Biochemist: This site on an actinomycete ketosteroid isomerase mixes greasy helical surface with exposed backbone and scattered charges. How does a nanobody cover the hydrophobic parts while satisfying the polar ones?

The target is: MTTPLQTLSSYNDALAAGDMDAFVALLAPEIVWHQPGSHPLSGDHTGPGAVLDLLGGFMTASAGTFQVRPTDAPRVNGDLVALPVEFSGAREGRADLAMAGTDLFRISGGLIREVWLFSADQDVENAFWA

The starting nanobody is: QVQLVESGGGLVQAGGSLKVSCAASGRTFSNYDFAWFRQAPGKEREFVSGITFRGRTFYADSVKGRFTISRDNTKNTVSLQMDSLKPEDTAVYYCAALELVVTRSPGFSAKYYWGQGTQVTVSS

In silico complex, binder last:
């Protein structure tokens, strides 16, 4: 039985290898990605295609500058994995985004099934993506 | 690999309208996000508008409400309808295809494929 940490390790391996197919294979068909806030990219994104479209949306809107990186080790509670992150990006005519956050993953059966993102300052993030 | 050819540029009076188009050739048009960028003489290339493979759209603040991006997956074209044109919109307009790629750090990145550009000139 693949543990949540082993699944997260596979996620990191797919990133390291530049393997988009391996990355997509880690997403449950029924995955729900909960993007916080009240901006055009906020809300629930269901299924791997919607998740990829969301990620592409961040990249498109930021002209390729959007980045997310872990800032500390993941913390595990059963099927839940909390990952501290920093995310950043630039859009013309707006203050640059550089913000701490937390990504909460629900991982079971070797698949990422649900994700909640938490942002340190939701009002700033809402204004950046508007 | 995708190849992009822009068309539809030209001279137009301020307040007028113009539509530029981008024809994409290559296998997987429907898998790309697309964007329009522009570059005026002596200035950096700047983002104008973008559209994701599922049709989600984005606009620079300077063109929001005046420009409309669209895509036609059956014709493999991306279009930018430009209304209420101003002299400040004068630039070479470039079509770009964006491929989302996975990288070690920070995990995702964008790979751009560029067209050759089409000139838009707005006279007063």
């Amino acid at each position: 039985m693949t543990t949540p940490l082993q699944t997260l390790s596979s996620y990191n391996d797919a990133l390291a290898a530049g393997d988009m197919d391996a990355f997509v294979a880690l997403l449950a068909p029924e995955i729900v990605w909960h993007q916080p806030g009240s901006h055009p990219l906020s809300g629930d994104h269901t299924g791997p295609g919607a998740v990829l479209d969301l990620l592409g949306g961040f990249m498109t809107a930021s002209a390729g500058t959007f980045q997310v990186r872990p800032t500390d080790a993941p913390r595990v509670n059963g099927d839940l994995v909390a990952l501290p992150v920093e995310f950043s990006g630039a859009r013309e005519g707006r203050a640059d985004l550089a913000m701490a956050g937390t990504d909460l993953f629900r991982i079971s059966g070797g698949l990422i099934r649900e994700v909640w993102l938490f942002s340190a300052d939701q009002d700033v993030e809402n204004a950046f993506w508007a | 690999q995708v190849q992009l050819v822009e068309s539809g540029g030209g001279l137009v009076q301020a307040g007028g309208s113009l539509k530029v188009s981008c024809a994409a050739s290559g296998r997987t048009f429907s898998n790309y996000d697309f964007a329009w960028f522009r570059q005026a003489p002596g200035k950096e290339r700047e983002f104008v508008s973008g559209i994701t493979f599922r049709g989600r759209t984005f606009y620079a603040d300077s063109v929001k409400g005046r420009f409309t991006i669209s895509r036609d997956n059956t014709k493999n074209t991306v279009s930018l309808q430009m209304d209420s044109l101003k002299p400040e919109d004068t630039a070479v307009y470039y079509c770009a295809a964006l491929e989302l790629v996975v990288t070690r750090s920070p995990g995702f990145s964008a790979k751009y494929y560029w067209g050759q550009g089409t000139q838009v000139t707005v006279s007063s």

Structural biologist: All structures and binding changes here are computed predictions, unconfirmed by measurement. Numbering runs sequentially along each chain, without an antibody scheme. Each mutant is compared with the parent sequence, the best design so far.

Biochemist: Can I order D33Y with R104E without worrying about losing binding?

Structural biologist: No, predicted binding drops. In CDR1, Asp33 hydrogen-bonds to target Thr60; tyrosine instead reaches the target's Leu52 backbone and Gly56. In CDR3, Arg104 touches target Ala16 and shares a backbone hydrogen bond with target Leu15, whereas glutamate finds no lasting partner. Either loss could matter.

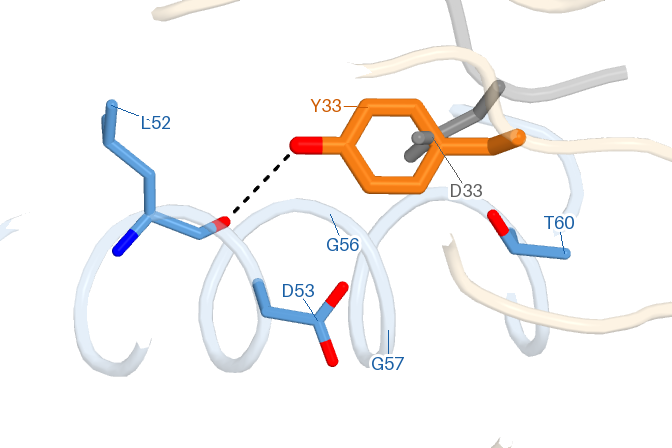
D33Y, with the old side chain gray, the new one orange, and target residues including Leu52, Gly56 and Thr60 blue. Each close-up shows one of several predicted models, with close polar atoms joined by dashes; some don't hold up in repeat predictions, and the text doesn't count them.

Biochemist: Would you expect F53R with R56I to destabilise the complex?

Structural biologist: No, it is predicted to be stabilised. In CDR2, Phe53 lies against target Leu52 and Asp53, and arginine forms a salt bridge with that aspartate. Binder Ile56 gives up Arg56's bridge to it and hydrogen bond to target Pro40, resting against target Pro40 and Leu41. Charge and grease may now be better matched. Both edits are kept.

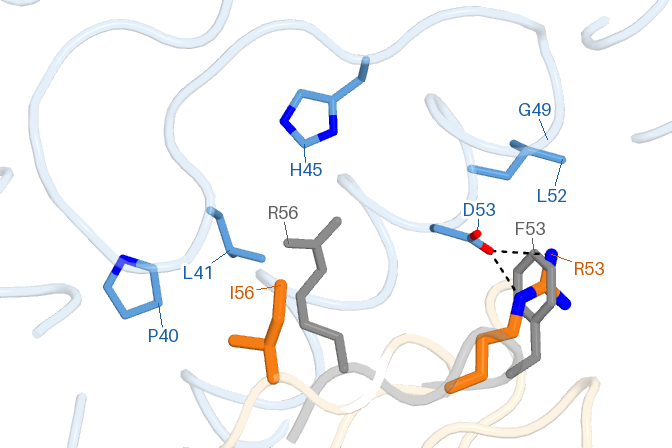
F53R and R56I near target Pro40, Leu41 and Asp53.

Biochemist: Is binding diminished in the V101R, V102L mutant?

Structural biologist: No, it is predicted to be about the same. In CDR3, Val101 only grazes target Met20, and arginine holds no stable contact. Leu102 keeps valine's contacts with target Leu15, Gly18 and Met20 and adds Asp19 and Phe23, without evident net benefit. The parent sequence stays.

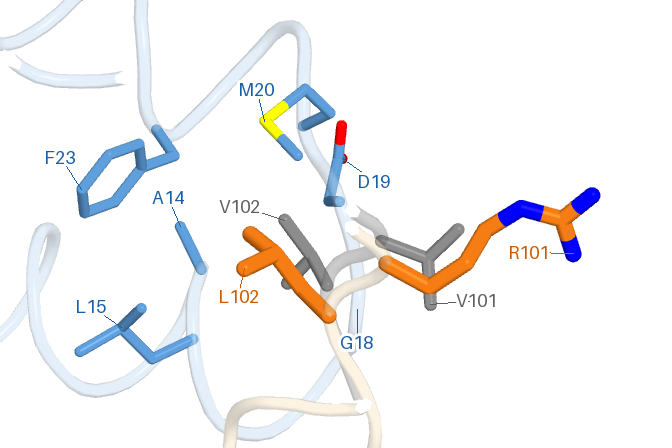
V101R and V102L near target Leu15, Met20 and Phe23.

Biochemist: Does L98V with Y112F tend to improve or spoil binding?

Structural biologist: The predictions say it improves it. In CDR3, Val98 largely withdraws from Leu98's partners, target Met59 and Thr60. Phe112 loses tyrosine's hydrogen bond to the target Gly64 backbone but settles against Ala63 and Gly64 there. A nonpolar ring may suit that patch, though neither edit is isolated. Both carry forward.

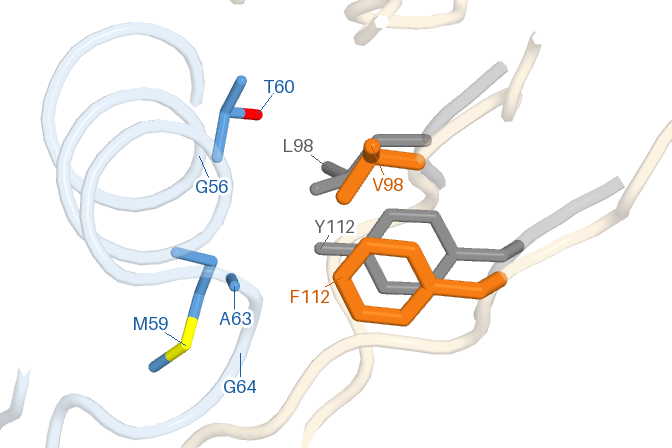
L98V and Y112F near target Met59, Thr60, Ala63 and Gly64.

Biochemist: Can I order T103G with R104A without losing binding?

Structural biologist: Yes, predicted binding holds steady. Ala104 loses arginine's contacts with target Leu15 and Ala16, but Gly103 takes over the backbone hydrogen bond to Leu15, which threonine only brushes. That may compensate, since such bonds need no side chain. Neither edit is kept.

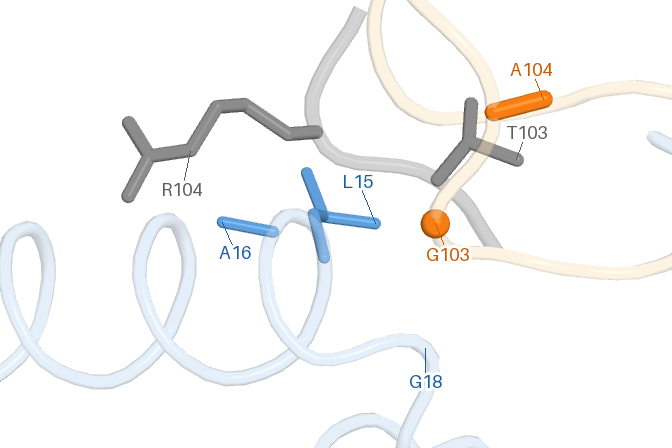
T103G and R104A near target Leu15, Ala16 and Gly18.

Biochemist: Would L100I with R104Y destabilise the complex?

Structural biologist: Yes, the modelled complex is destabilised. In CDR3, Leu100 spans target Met20, Leu52, Leu55 and Gly56; isoleucine, branching nearer the backbone, meets only Gly56 and Met59. Binder Tyr104 loses the bond to target Leu15 and just skims Ala16. Poorer hydrophobic coverage is a plausible cause.

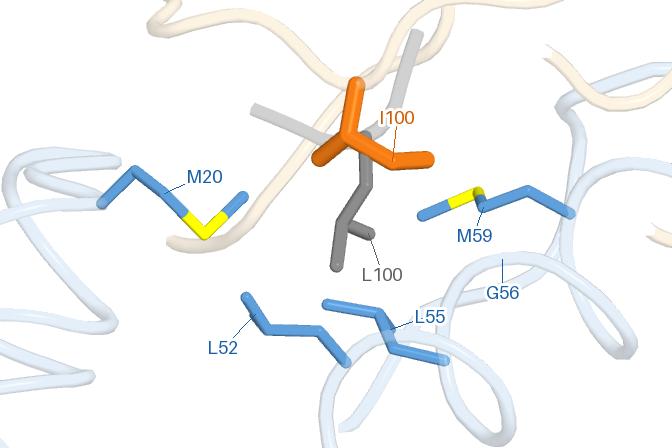
L100I near target Met20, Leu52, Leu55 and Met59.

Biochemist: Is binding diminished with V102A and P106N?

Structural biologist: No, it is expected to be essentially unchanged. Ala102 retains target Leu15, Gly18 and Met20 while losing Asp19 and Phe23. Further along CDR3, Asn106 loosens proline's contact with target Gln67. Both positions seem tolerant, and the parent sequence stands.

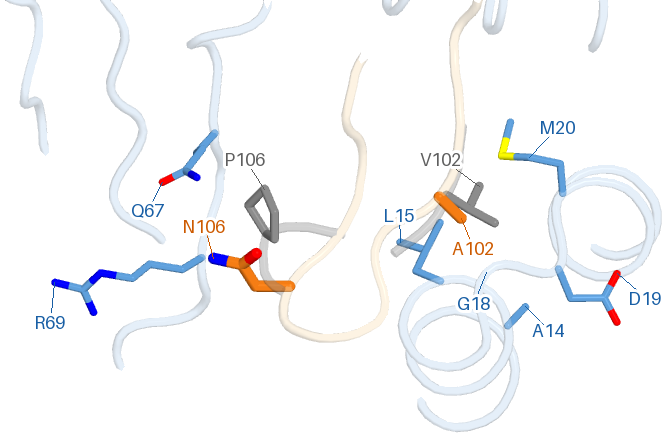
V102A and P106N near target Leu15, Met20 and Gln67.

Biochemist: Does G50R with F108W improve or spoil binding?

Structural biologist: It is predicted to spoil it severely. Gly50 in CDR2 sits just at target Thr60, and Phe108 in CDR3 lies against target Phe23 and Leu55. Larger side chains might crowd either spot, but the mutant cannot be placed reliably, so that is conjecture.

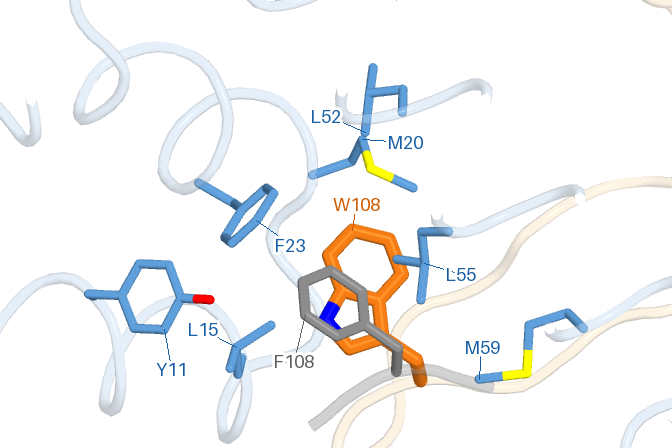
F108W with target Leu15, Met20, Phe23 and Leu55.

Biochemist: Can I order I56T, V102L and G107M together without losing binding?

Structural biologist: Yes, predicted binding improves. In CDR3, Gly107 hardly reaches target Leu15, whereas methionine covers Leu15, Val68 and Pro70 and pairs its backbone with Val68. Binder Leu102 keeps valine's partners, and Thr56 retains target Pro40 but releases Leu41. The newly covered hydrophobic patch is an attractive explanation, though the edits cannot be separated. All three enter the parent sequence.

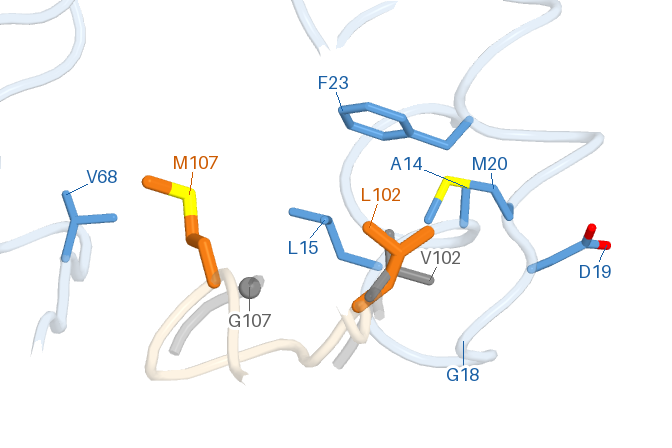
V102L and G107M near target Leu15, Met20, Phe23 and Val68.

Biochemist: Would you expect S109N with A110V to destabilise the complex?

Structural biologist: Yes, that is the prediction. Both CDR3 positions stay beside target Met59, loosely at 109 and closely at 110. However, binder Met107 loses target Pro70 and the Val68 backbone bond, and binder Leu100 leaves target Leu55. The added bulk may displace the loop.

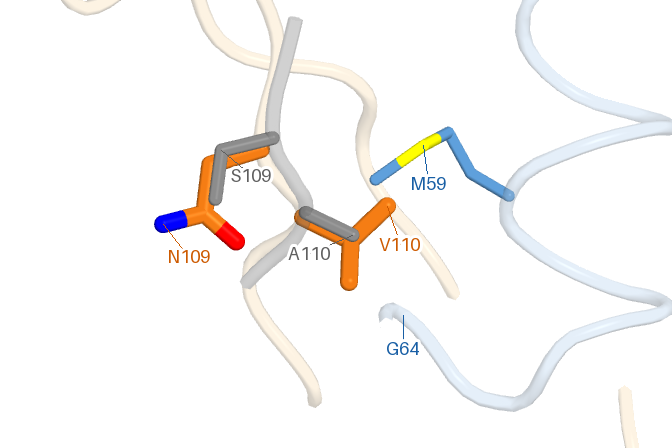
S109N and A110V near target Met59 and Gly64.

Biochemist: Is binding diminished in the G50A, L102W, S105D mutant?

Structural biologist: Yes, predicted binding is greatly diminished. Ala50, like glycine, only skims target Thr60. Trp102 trades target Asp19 for Leu55, and Asp105 turns serine's glancing contact with target Arg69 into a salt bridge. Yet hydrogen bonds from binder Thr52 to target Asp53 and binder Met107 to target Val68 disappear. The new contacts may cost the loops their fit.

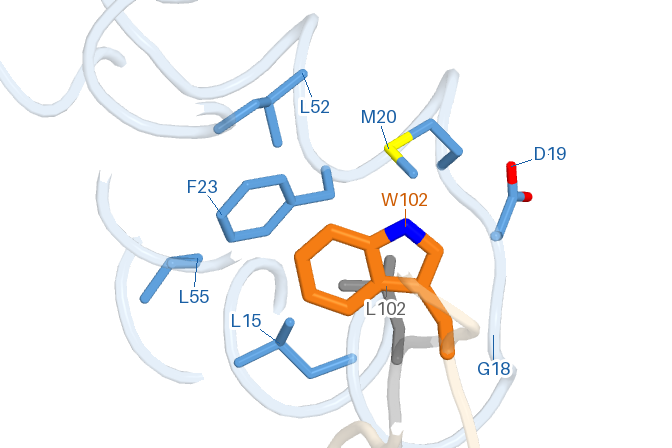
L102W near target Leu15, Met20, Phe23 and Leu55.

Biochemist: Do F58Y, S105T and F112L tend to improve or spoil binding?

Structural biologist: They spoil computed binding badly. In CDR2, Phe58 covers target Pro40, Leu41, Gly57 and Ala61; tyrosine keeps only Leu41 and Gly57. Binder Leu112 loses target Gly64, Thr105 stays peripheral, and Asp33 parts from target Thr60. A hydroxyl can be costly to bury, but the other edits may contribute.

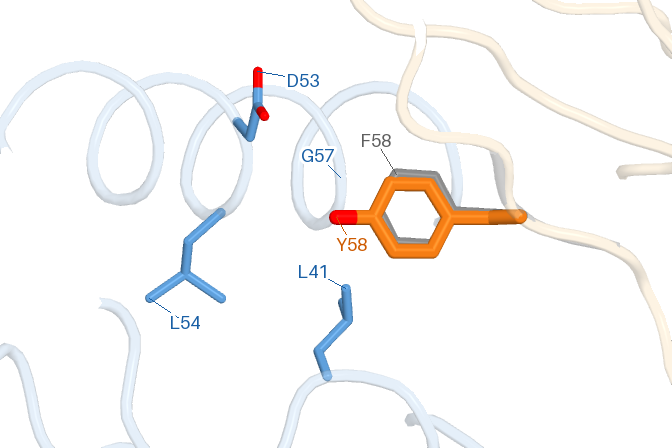
F58Y near target Leu41 and Gly57, with the old binder laid onto the new pose.

Biochemist: Can I order D33N with S109T without worrying about binding?

Structural biologist: No, binding is expected to drop. Asn33 removes a like charge near target Asp53, keeps the bond to target Thr60 and adds one to the Gly56 backbone. Thr109, like serine, grazes target Met59. Those contacts do not explain the drop. It may arise because binder Thr52, Arg53 and Arg54 lose hydrogen bonds to target Asp53, although Arg53 regains its salt bridge.

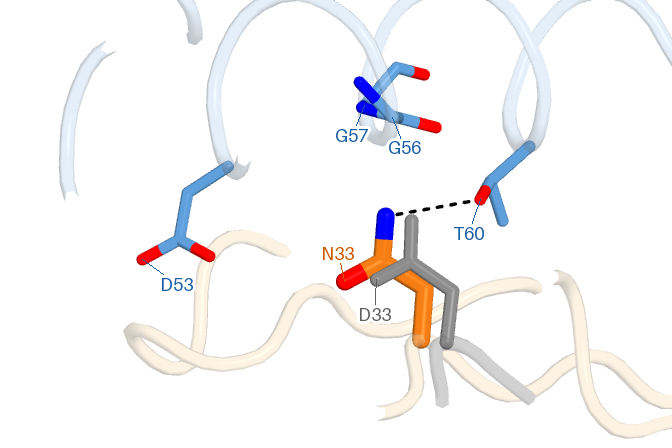
D33N near target Asp53, Gly56 and Thr60.

Biochemist: Would F58Y with A110L destabilise the complex?

Structural biologist: Yes, the predicted destabilisation is large. Phe58 occupies the patch around target Leu41, and Ala110 abuts target Met59. Extra bulk could disturb either, but no trustworthy arrangement emerges to show the new contacts.

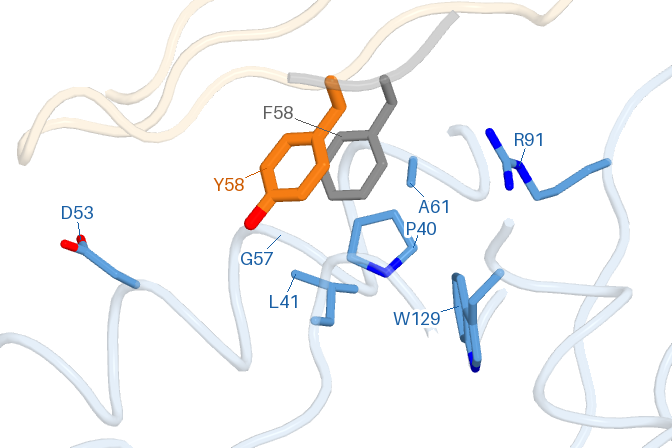
F58Y with target Pro40, Leu41, Gly57 and Ala61.

Biochemist: Is binding diminished with G50R and F58T?

Structural biologist: Yes, modelled binding is diminished. Unlike glycine, Arg50 bonds to the target Asp53 backbone and lies along Gly56, Gly57 and Thr60. But Thr58 scarcely reaches target Pro40 and Leu41, and binder Asp33 loses target Thr60. Arginine's gains apparently cannot cover those losses.

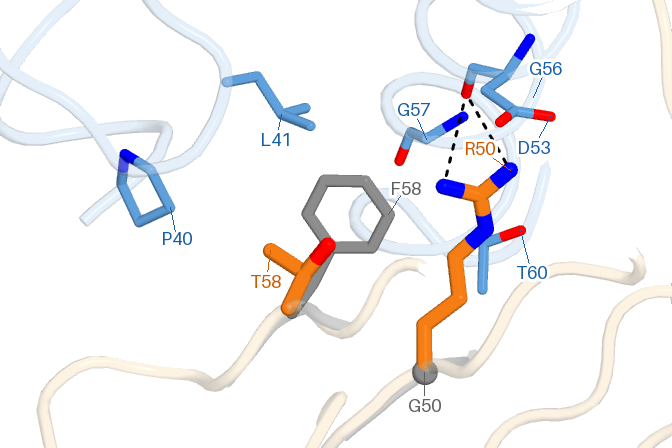
G50R and F58T near target Leu41, Asp53 and Thr60, with the old binder laid onto the new pose.

Biochemist: Does T103I with R104E improve or spoil binding?

Structural biologist: It is predicted to spoil it. Ile103 stays as marginal to target Leu15 as threonine, and Glu104 slackens arginine's contact with target Ala16. Binder Met107 loses its backbone bond to target Val68, which binder Phe108 also leaves, suggesting a disturbance that spreads along CDR3.

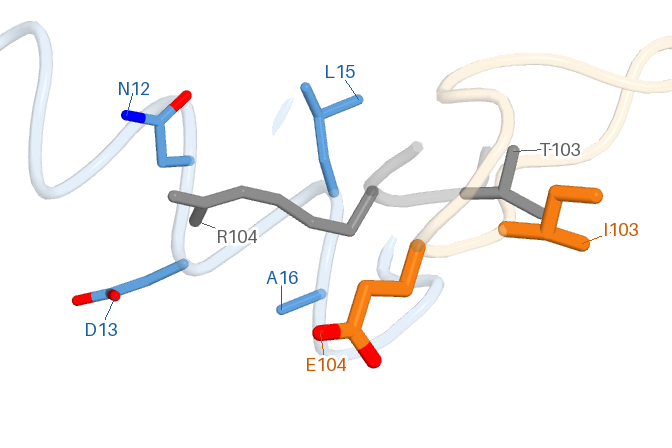
T103I and R104E near target Asp13, Leu15 and Ala16.

Biochemist: Which design comes out best overall?

Structural biologist: The one carrying F53R, R56T, L98V, V102L, G107M and Y112F. It is predicted to bind far better than the start, with a confidently modelled interface.

Its sequence is: QVQLVESGGGLVQAGGSLKVSCAASGRTFSNYDFAWFRQAPGKEREFVSGITRRGTTFYADSVKGRFTISRDNTKNTVSLQMDSLKPEDTAVYYCAAVELVLTRSPMFSAKFYWGQGTQVTVSS

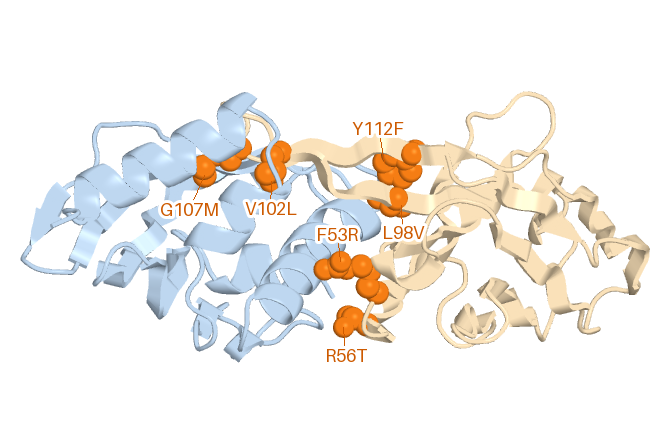
The final complex, target pale blue and binder pale orange, with side chains that differ from the start as orange spheres.

Biochemist: What does this target want from a binder?

Structural biologist: The predictions favor a hydrophobic CDR3, with Leu100, Met107 and Phe108 covering target Leu15, Met20, Phe23, Leu55 and Val68, plus a backbone bond to Val68. Binder position 102 accepts alanine, valine or leucine. Phenylalanines at binder 58 and 112 suit the patches around target Leu41 and Ala63. On the polar side, the predictions favor binder Thr52, Arg53 and Arg54 around target Asp53, and binder Asp33 bonded to target Thr60.

Because edits come in groups, the warnings are inferences: avoid enlarging binder Gly50, Ser109 or Ala110, replacing Asp33 or Phe58, or introducing isoleucine at 100, tryptophan at 102 or 108, or glutamate at 104. The predictions favor added contacts that leave the loops' backbone hydrogen bonds to target Asp53 and Val68 intact.